Mutating a nanobody against a HicB-like antitoxin

The target is a HicB-like antitoxin domain-containing protein from Rhodospirillales.

Target sequence: MAARYYPAILEKSSTGFGVHFPDLDGCTSAGETMEQAAANAEEALALHLSGMRKDGDRIPEPTPLDQVRADPDVTEAARILVRADLPAGRCAST

Starting nanobody, numbered sequentially along the chain: QVQLVESGGGLVQAEGSLRLSCLVSGDISKYNYLGWYRQAPGKQREFVARILANDFTNYADSVRGRFTISKDNSKKTLYLQMGSLQPEDTAVYYCRLSSSNSYWGQGTQVTVSS

The predicted pose of the binder on its target:
Amino acid sequence: MAARYYPAILEKSSTGFGVHFPDLDGCTSAGETMEQAAANAEEALALHLSGMRKDGDRIPEPTPLDQVRADPDVTEAARILVRADLPAGRCAST
Amino acid sequence: QVQLVESGGGLVQAEGSLRLSCLVSGDISKYNYLGWYRQAPGKQREFVARILANDFTNYADSVRGRFTISKDNSKKTLYLQMGSLQPEDTAVYYCRLSSSNSYWGQGTQVTVSS
Repeated sequence: MAARYYPAILEKSSTGFGVHFPDLDGCTSAGETMEQAAANAEEALALHLSGMRKDGDRIPEPTPLDQVRADPDVTEAARILVRADLPAGRCAST
Repeated sequence: QVQLVESGGGLVQAEGSLRLSCLVSGDISKYNYLGWYRQAPGKQREFVARILANDFTNYADSVRGRFTISKDNSKKTLYLQMGSLQPEDTAVYYCRLSSSNSYWGQGTQVTVSS
């Protein structure tokens, strides 16, 4: 297993925190607190990547956190790095 | 290339209602968030409402309780239900799709008269 860290953007609303991943189309999460949203984001990321692998989709490389473009129309509550563990490309044959 | 077409704008009396639609040429479930923004003459574009792929919603304070954002993945359409409209809501309304890239519609005019 090799660790990768994907940036995630948290935005606050009246009901809690929404989470999306700039590198992963449609990968989202939410939580009532920032800590809960971050924990839920880890689970969401793992599930999303697992689905991409099963579908044969290319896994995007994480954008470095300092290179994530700010969206002036999104009030960011936080930017976090979320860990994902990916198989270390071993050949299973032979 | 995805295309976005807004509709449903027009002239409405204060306290009236309008429903905006944004028809998308592709699958909307693959975007991190979809949103509505507006720009009044001589002002900067401002956020109105956002909906994430998981249906988490956020609203500007000025529209909370009056506007409702929603989407229908099967119809490839983003909606904004606008109620209790006031003259200050007069603007060009734009839909937006965002993921690794952002796409904007051409806008639809909403004019609220007293």

All structures and effects described here are computer predictions, and no binding has been measured.

What does Arg50Ile do in the nanobody's CDR2 loop? It is expected to reduce affinity. Arg50 forms a salt bridge with target Glu11, hydrogen-bonds to the backbone of target Asp73 and rests against target Val74. Isoleucine can supply neither the charge nor the hydrogen bond, which probably explains why this candidate has no reliable predicted binding position. The starting sequence remains the working design.

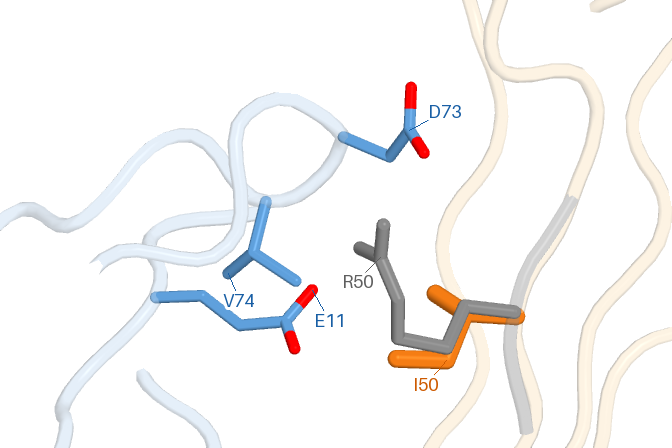
Arg50Ile, overlaid on the starting pose near target Glu11, Asp73 and Val74, with the old side chain in gray, the new one in orange and target residues in blue. Throughout, dashed lines are the polar contacts of just the one model drawn; the text goes by what most predictions agree on, which may be fewer bonds.

How does Ser100His fare in CDR3? Predicted affinity stays about the same. Ser100 hydrogen-bonds to target Asp25 through its backbone, while histidine does so through its side chain. One bond replaces another in what looks like an even trade, and the serine stays.

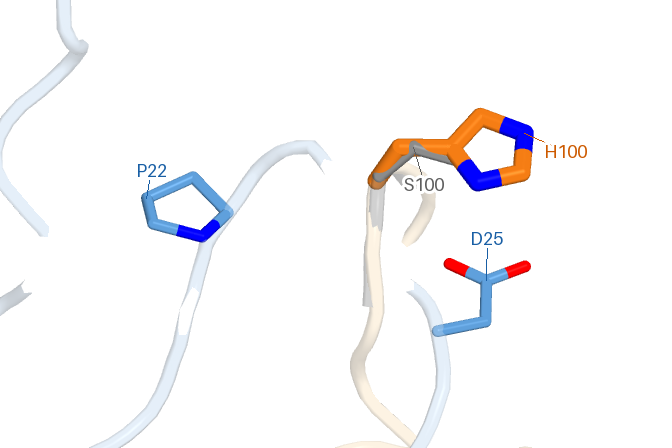
Ser100His beside target Pro22 and Asp25.

What about Ser99Gly, one position earlier? This mutation is expected to enhance affinity. Ser99 lies against target Asp25 and hydrogen-bonds to it, whereas glycine hardly reaches it. However, the neighboring Ser100 gains a side-chain hydrogen bond to that aspartate, while binder Lys30 loses a backbone bond to target Gly26. Glycine's flexibility may let the loop present Ser100 better. Gly99 joins the working design.

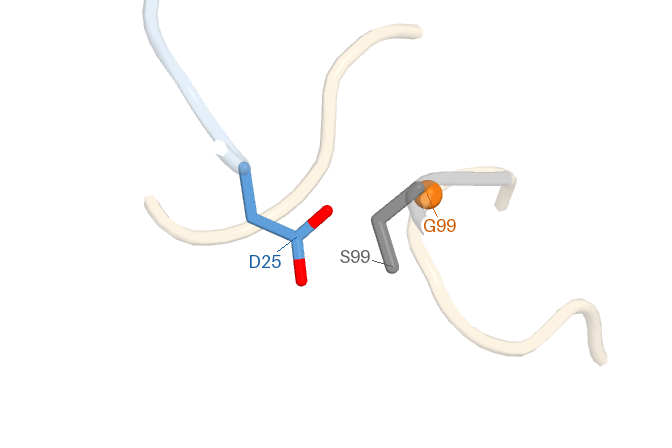
Ser99Gly beside target Asp25.

Does Lys30Arg make a difference in CDR1? Little change in affinity is expected. Both side chains are long and positive, and both residues only graze target Asp25 and Gly26. Arginine finds no new partner, and Lys30 is retained.

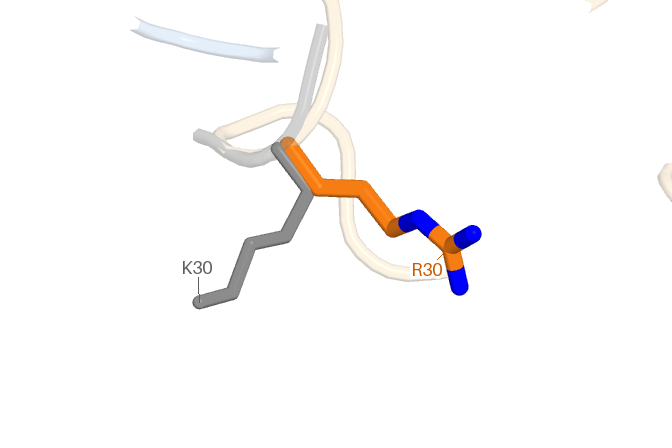
Lys30Arg, with no target residue near enough to be drawn.

What happens with Tyr31Gln, next door in CDR1? Affinity is expected to fall. Either residue has only a faint contact with target Gly26, and binder Lys30 even regains its backbone bond to that glycine, so the contacts do not explain the result. The tyrosine ring may help shape the loop, and it stays.

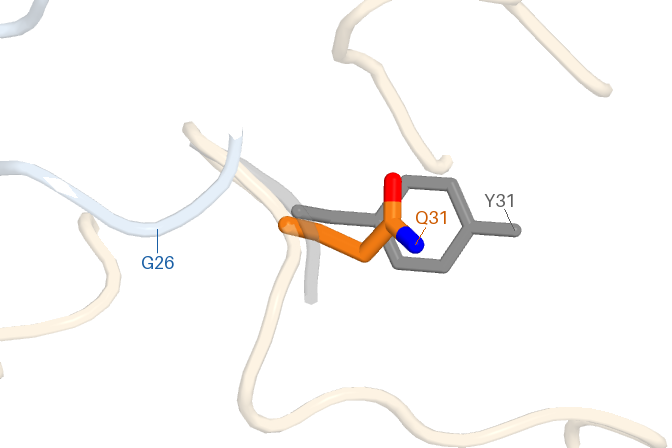
Tyr31Gln near target Gly26.

Back in CDR3, what comes of Ser100Asn? It is expected to reduce affinity. In the working design, Ser100 holds target Asp25 through both its backbone and its hydroxyl, and asparagine keeps only the backbone bond. Binder Asn32 moves against Asp25, while binder Ala53 loses contact with target Gly26. The missing side-chain bond is a plausible cause, since histidine made such a bond and was tolerated in the starting design. Ser100 is kept.

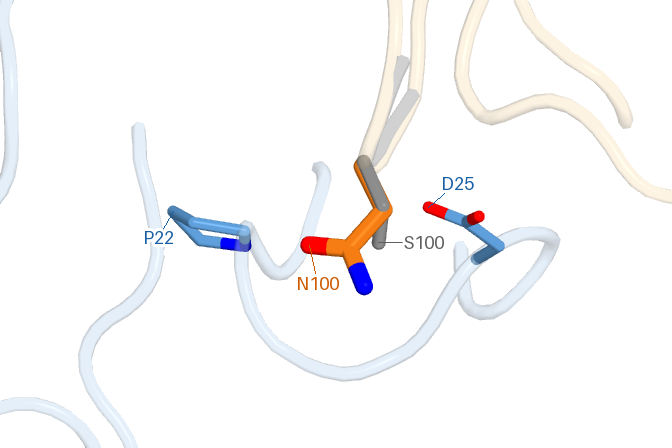
Ser100Asn beside target Pro22 and Asp25.

What is the effect of Arg96Tyr at the base of CDR3? The prediction is for reduced affinity. Arg96 forms salt bridges with target Asp71 and Asp73, while tyrosine just brushes Asp71. A neutral ring seems a poor substitute for a positive group that can serve two carboxylates at once, and the working design keeps its arginine.

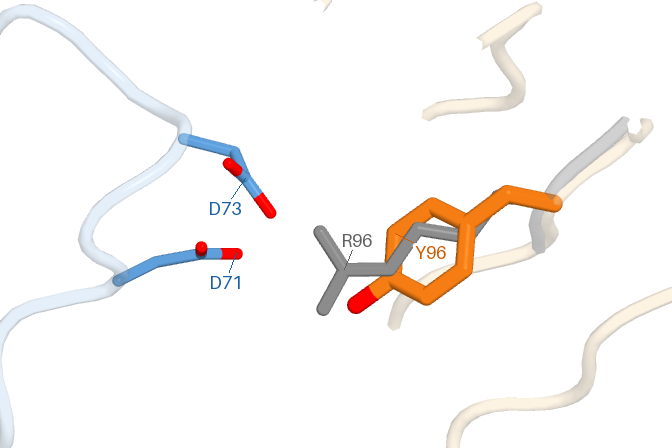
Arg96Tyr facing target Asp71 and Asp73.

And Ser98Lys, two residues along? This candidate is expected to enhance affinity greatly. The contacts offer little explanation, because serine and lysine both make only marginal contact with target Asp71. One possibility is longer-range attraction between the added positive charge and the acidic patch formed by target Asp71 and Asp73, which would not require a salt bridge. Lys98 is carried forward alongside Gly99.

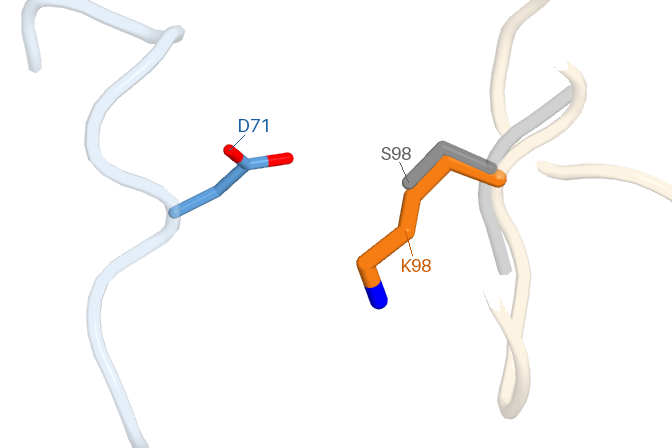
Ser98Lys near target Asp71.

How does CDR2 respond to Ala53Val? A large drop in affinity is expected. Valine sits against target Gly26 and Thr28 just as alanine does, and binder Thr57 gains a backbone hydrogen bond to target Ser13, so no lost contact accounts for the drop. The branched side chain may be too bulky for a snug site, or may strain the loop. Ala53 remains.

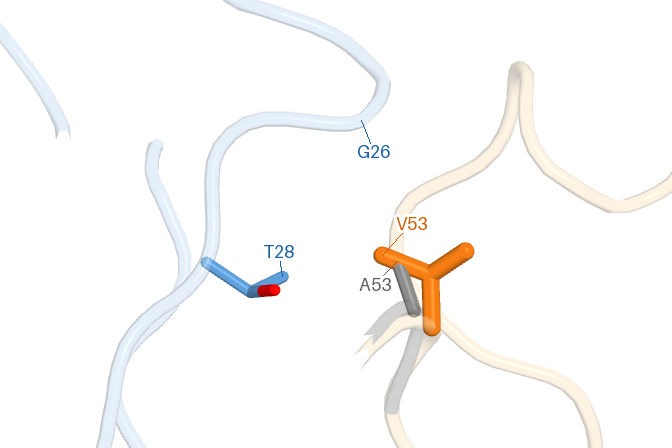
Ala53Val against target Gly26 and Thr28.

Does Lys30Arg behave differently with Lys98 in place? Once again, affinity is expected to be essentially unchanged. Arginine adds a glancing contact with target Asp57 to those with Asp25 and Gly26, but forms no salt bridge. The two basic residues appear interchangeable here, and the lysine is left alone.

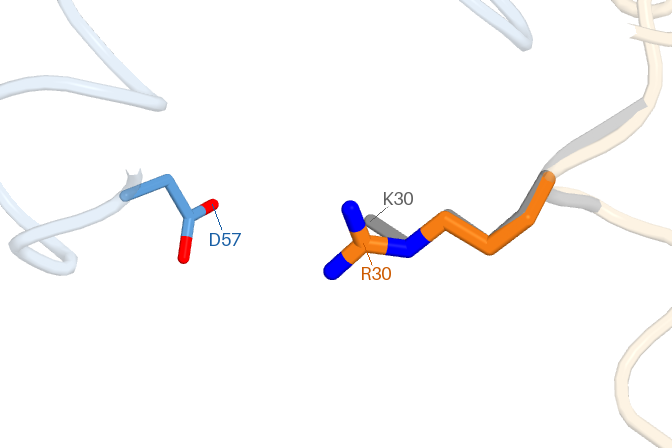
Lys30Arg near target Asp57.

What does Asn58Asp do at the far end of CDR2? It is expected to reduce affinity sharply. Asn58 hydrogen-bonds to target Glu11 and to the backbone of target Lys12, and it leans on target Ser13. With aspartate, the complex can no longer be modelled with confidence. The two side chains are nearly the same shape, but aspartate cannot donate hydrogen bonds and would put a negative charge beside Glu11, a likely source of repulsion. The asparagine is retained.

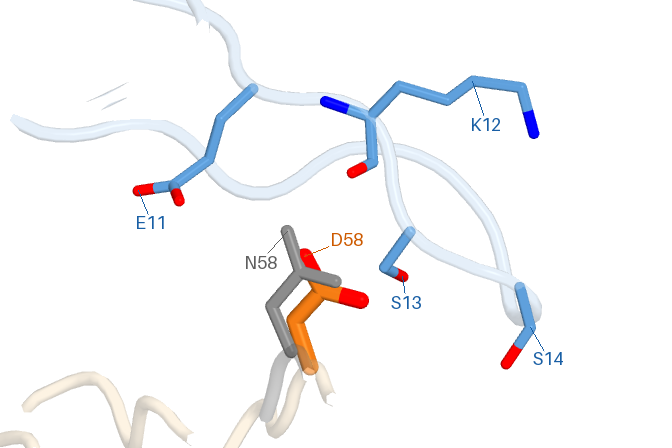
Asn58Asp beside target Glu11, Lys12, Ser13 and Ser14.

Where does Lys30Tyr lead in CDR1? It lowers the expected affinity. Tyrosine skims target Asp25 and Gly26 as lysine does, and binder Arg50 and Asn58 settle closer against target Glu11, so the contacts reveal no obvious penalty. Since arginine is tolerated here and tyrosine is disfavored, positive charge near the acidic target surface may be what matters. The working design keeps Lys30.

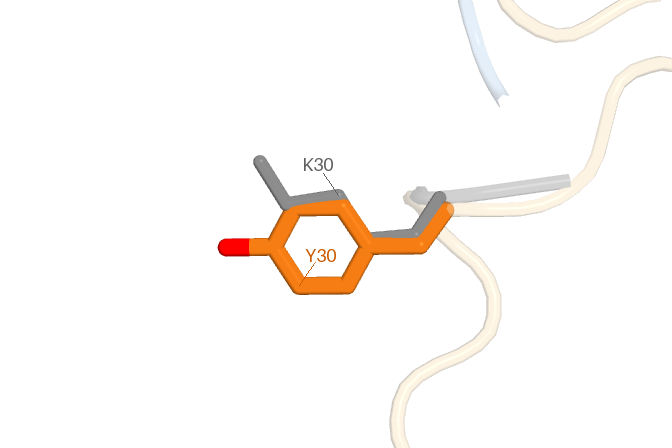
Lys30Tyr, with no target residue within drawing range.

How about Ser29Gly in the same loop? No real shift in affinity is predicted. With or without its side chain, this residue sits at the fringe of the interface, scarcely meeting target Gly26. The hydroxyl seems to contribute little, and the mutation is not adopted.

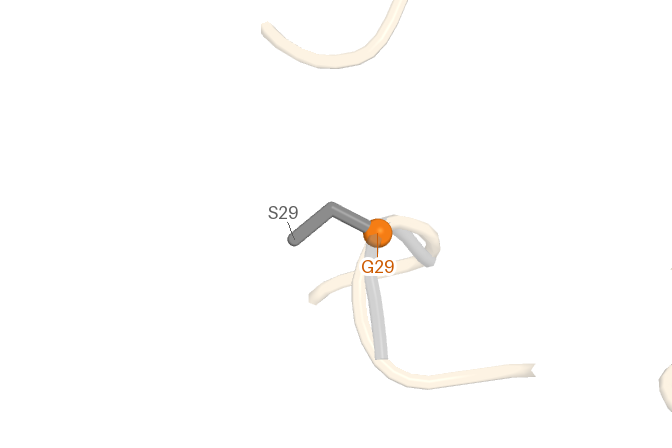
Ser29Gly, with no target residues close enough to show.

What follows from Leu52Trp in CDR2? Expected affinity falls steeply. Leu52 nestles against Gly18, Val19 and Thr28 on the target's strands, and the tryptophan candidate yields no trustworthy arrangement of the two proteins. The space probably suits a medium-sized hydrophobic side chain but cannot take a rigid double ring. Leucine stays.

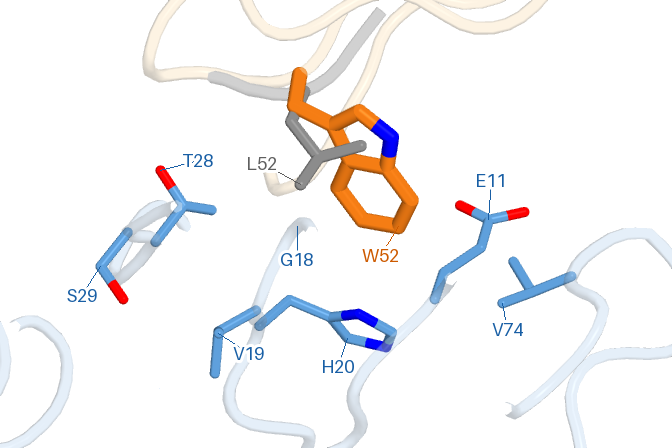
Leu52Trp among target Glu11, Gly18, Val19, His20, Thr28, Ser29 and Val74.

What does Asn54His bring, two positions further on? This mutation is expected to reduce affinity. Asn54 hydrogen-bonds to target Thr28 through its backbone and to the backbone of target Ser29 through its side chain. Histidine still lies against both residues but makes neither bond. The compact amide apparently fits this strand in a way the ring cannot, so Asn54 is kept.

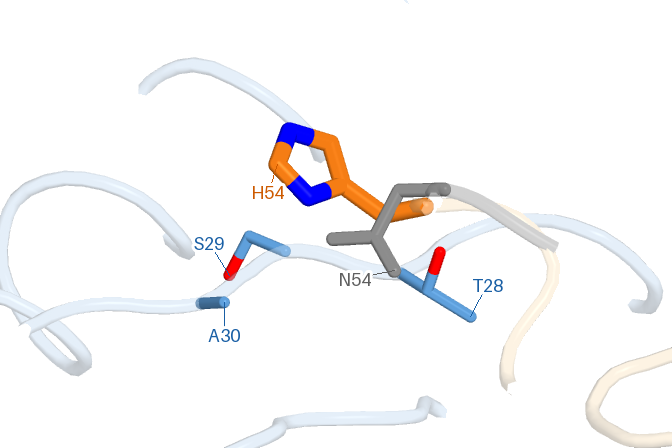
Asn54His along target Thr28, Ser29 and Ala30.

How does Phe56Trp play out, also in CDR2? Affinity is expected to rise. Phe56 covers target Ser13, Gly16, Phe17, Gly18 and Ala30. Tryptophan gives up Gly16 but keeps the rest and extends to target Glu11 and Lys12, while binder Arg50 and Asn58 also pack against Glu11. The small residues of this patch probably leave room for a broader ring to lie across the strands. Trp56 enters the working design.

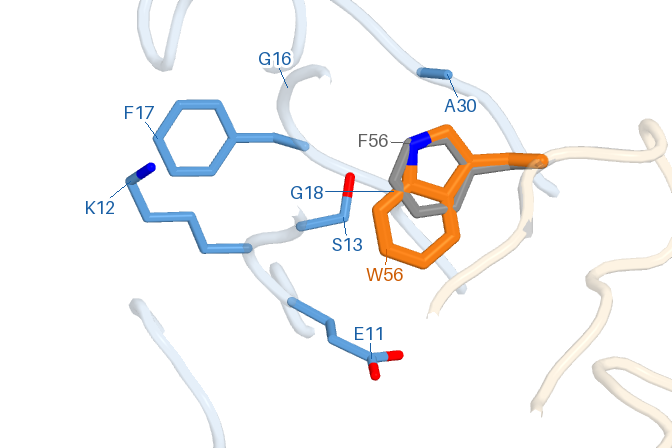
Phe56Trp over target Glu11, Lys12, Ser13, Gly16, Phe17, Gly18 and Ala30.

The best design overall is Phe56Trp/Ser98Lys/Ser99Gly. It has a confidently modelled interface and is expected to bind far more strongly than the starting nanobody.

Final sequence: QVQLVESGGGLVQAEGSLRLSCLVSGDISKYNYLGWYRQAPGKQREFVARILANDWTNYADSVRGRFTISKDNSKKTLYLQMGSLQPEDTAVYYCRLKGSNSYWGQGTQVTVSS

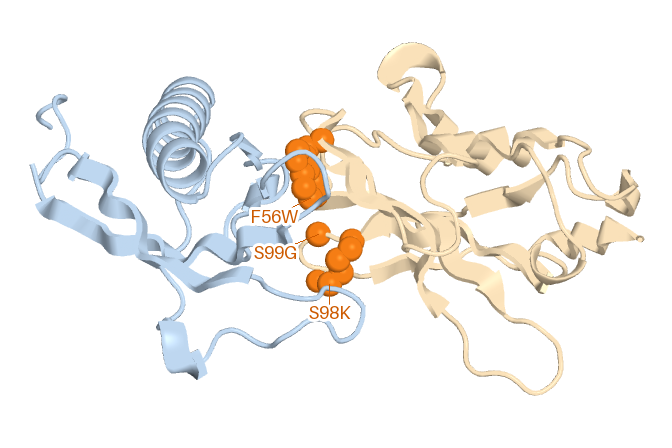
The final complex, with the target in pale blue, the nanobody in pale orange and the mutated side chains as orange spheres.

Taken together, the predictions favor a binder that meets this target's acidic residues with positive charges and hydrogen-bond donors. Binder Arg50 and Asn58 engage target Glu11, Arg96 bridges target Asp71 and Asp73, and Ser100 holds target Asp25, apparently helped by glycine at binder position 99. At the rim, lysine is preferred to serine at binder position 98, either basic residue suits position 30, and tyrosine is preferred to glutamine at position 31. Binder Asn32, Tyr33 and Tyr37 add contacts around target His20, Asp71, Asp73 and Val74, though their importance is untested.

Along the target's strands, the predictions favor a close match in size: a broad tryptophan at binder position 56, leucine at 52, a small alanine at 53 and a hydrogen-bonding asparagine at 54. They argue against adding bulk at binder positions 52 to 54, giving up the arginines at 50 and 96, or placing a negative charge next to target Glu11.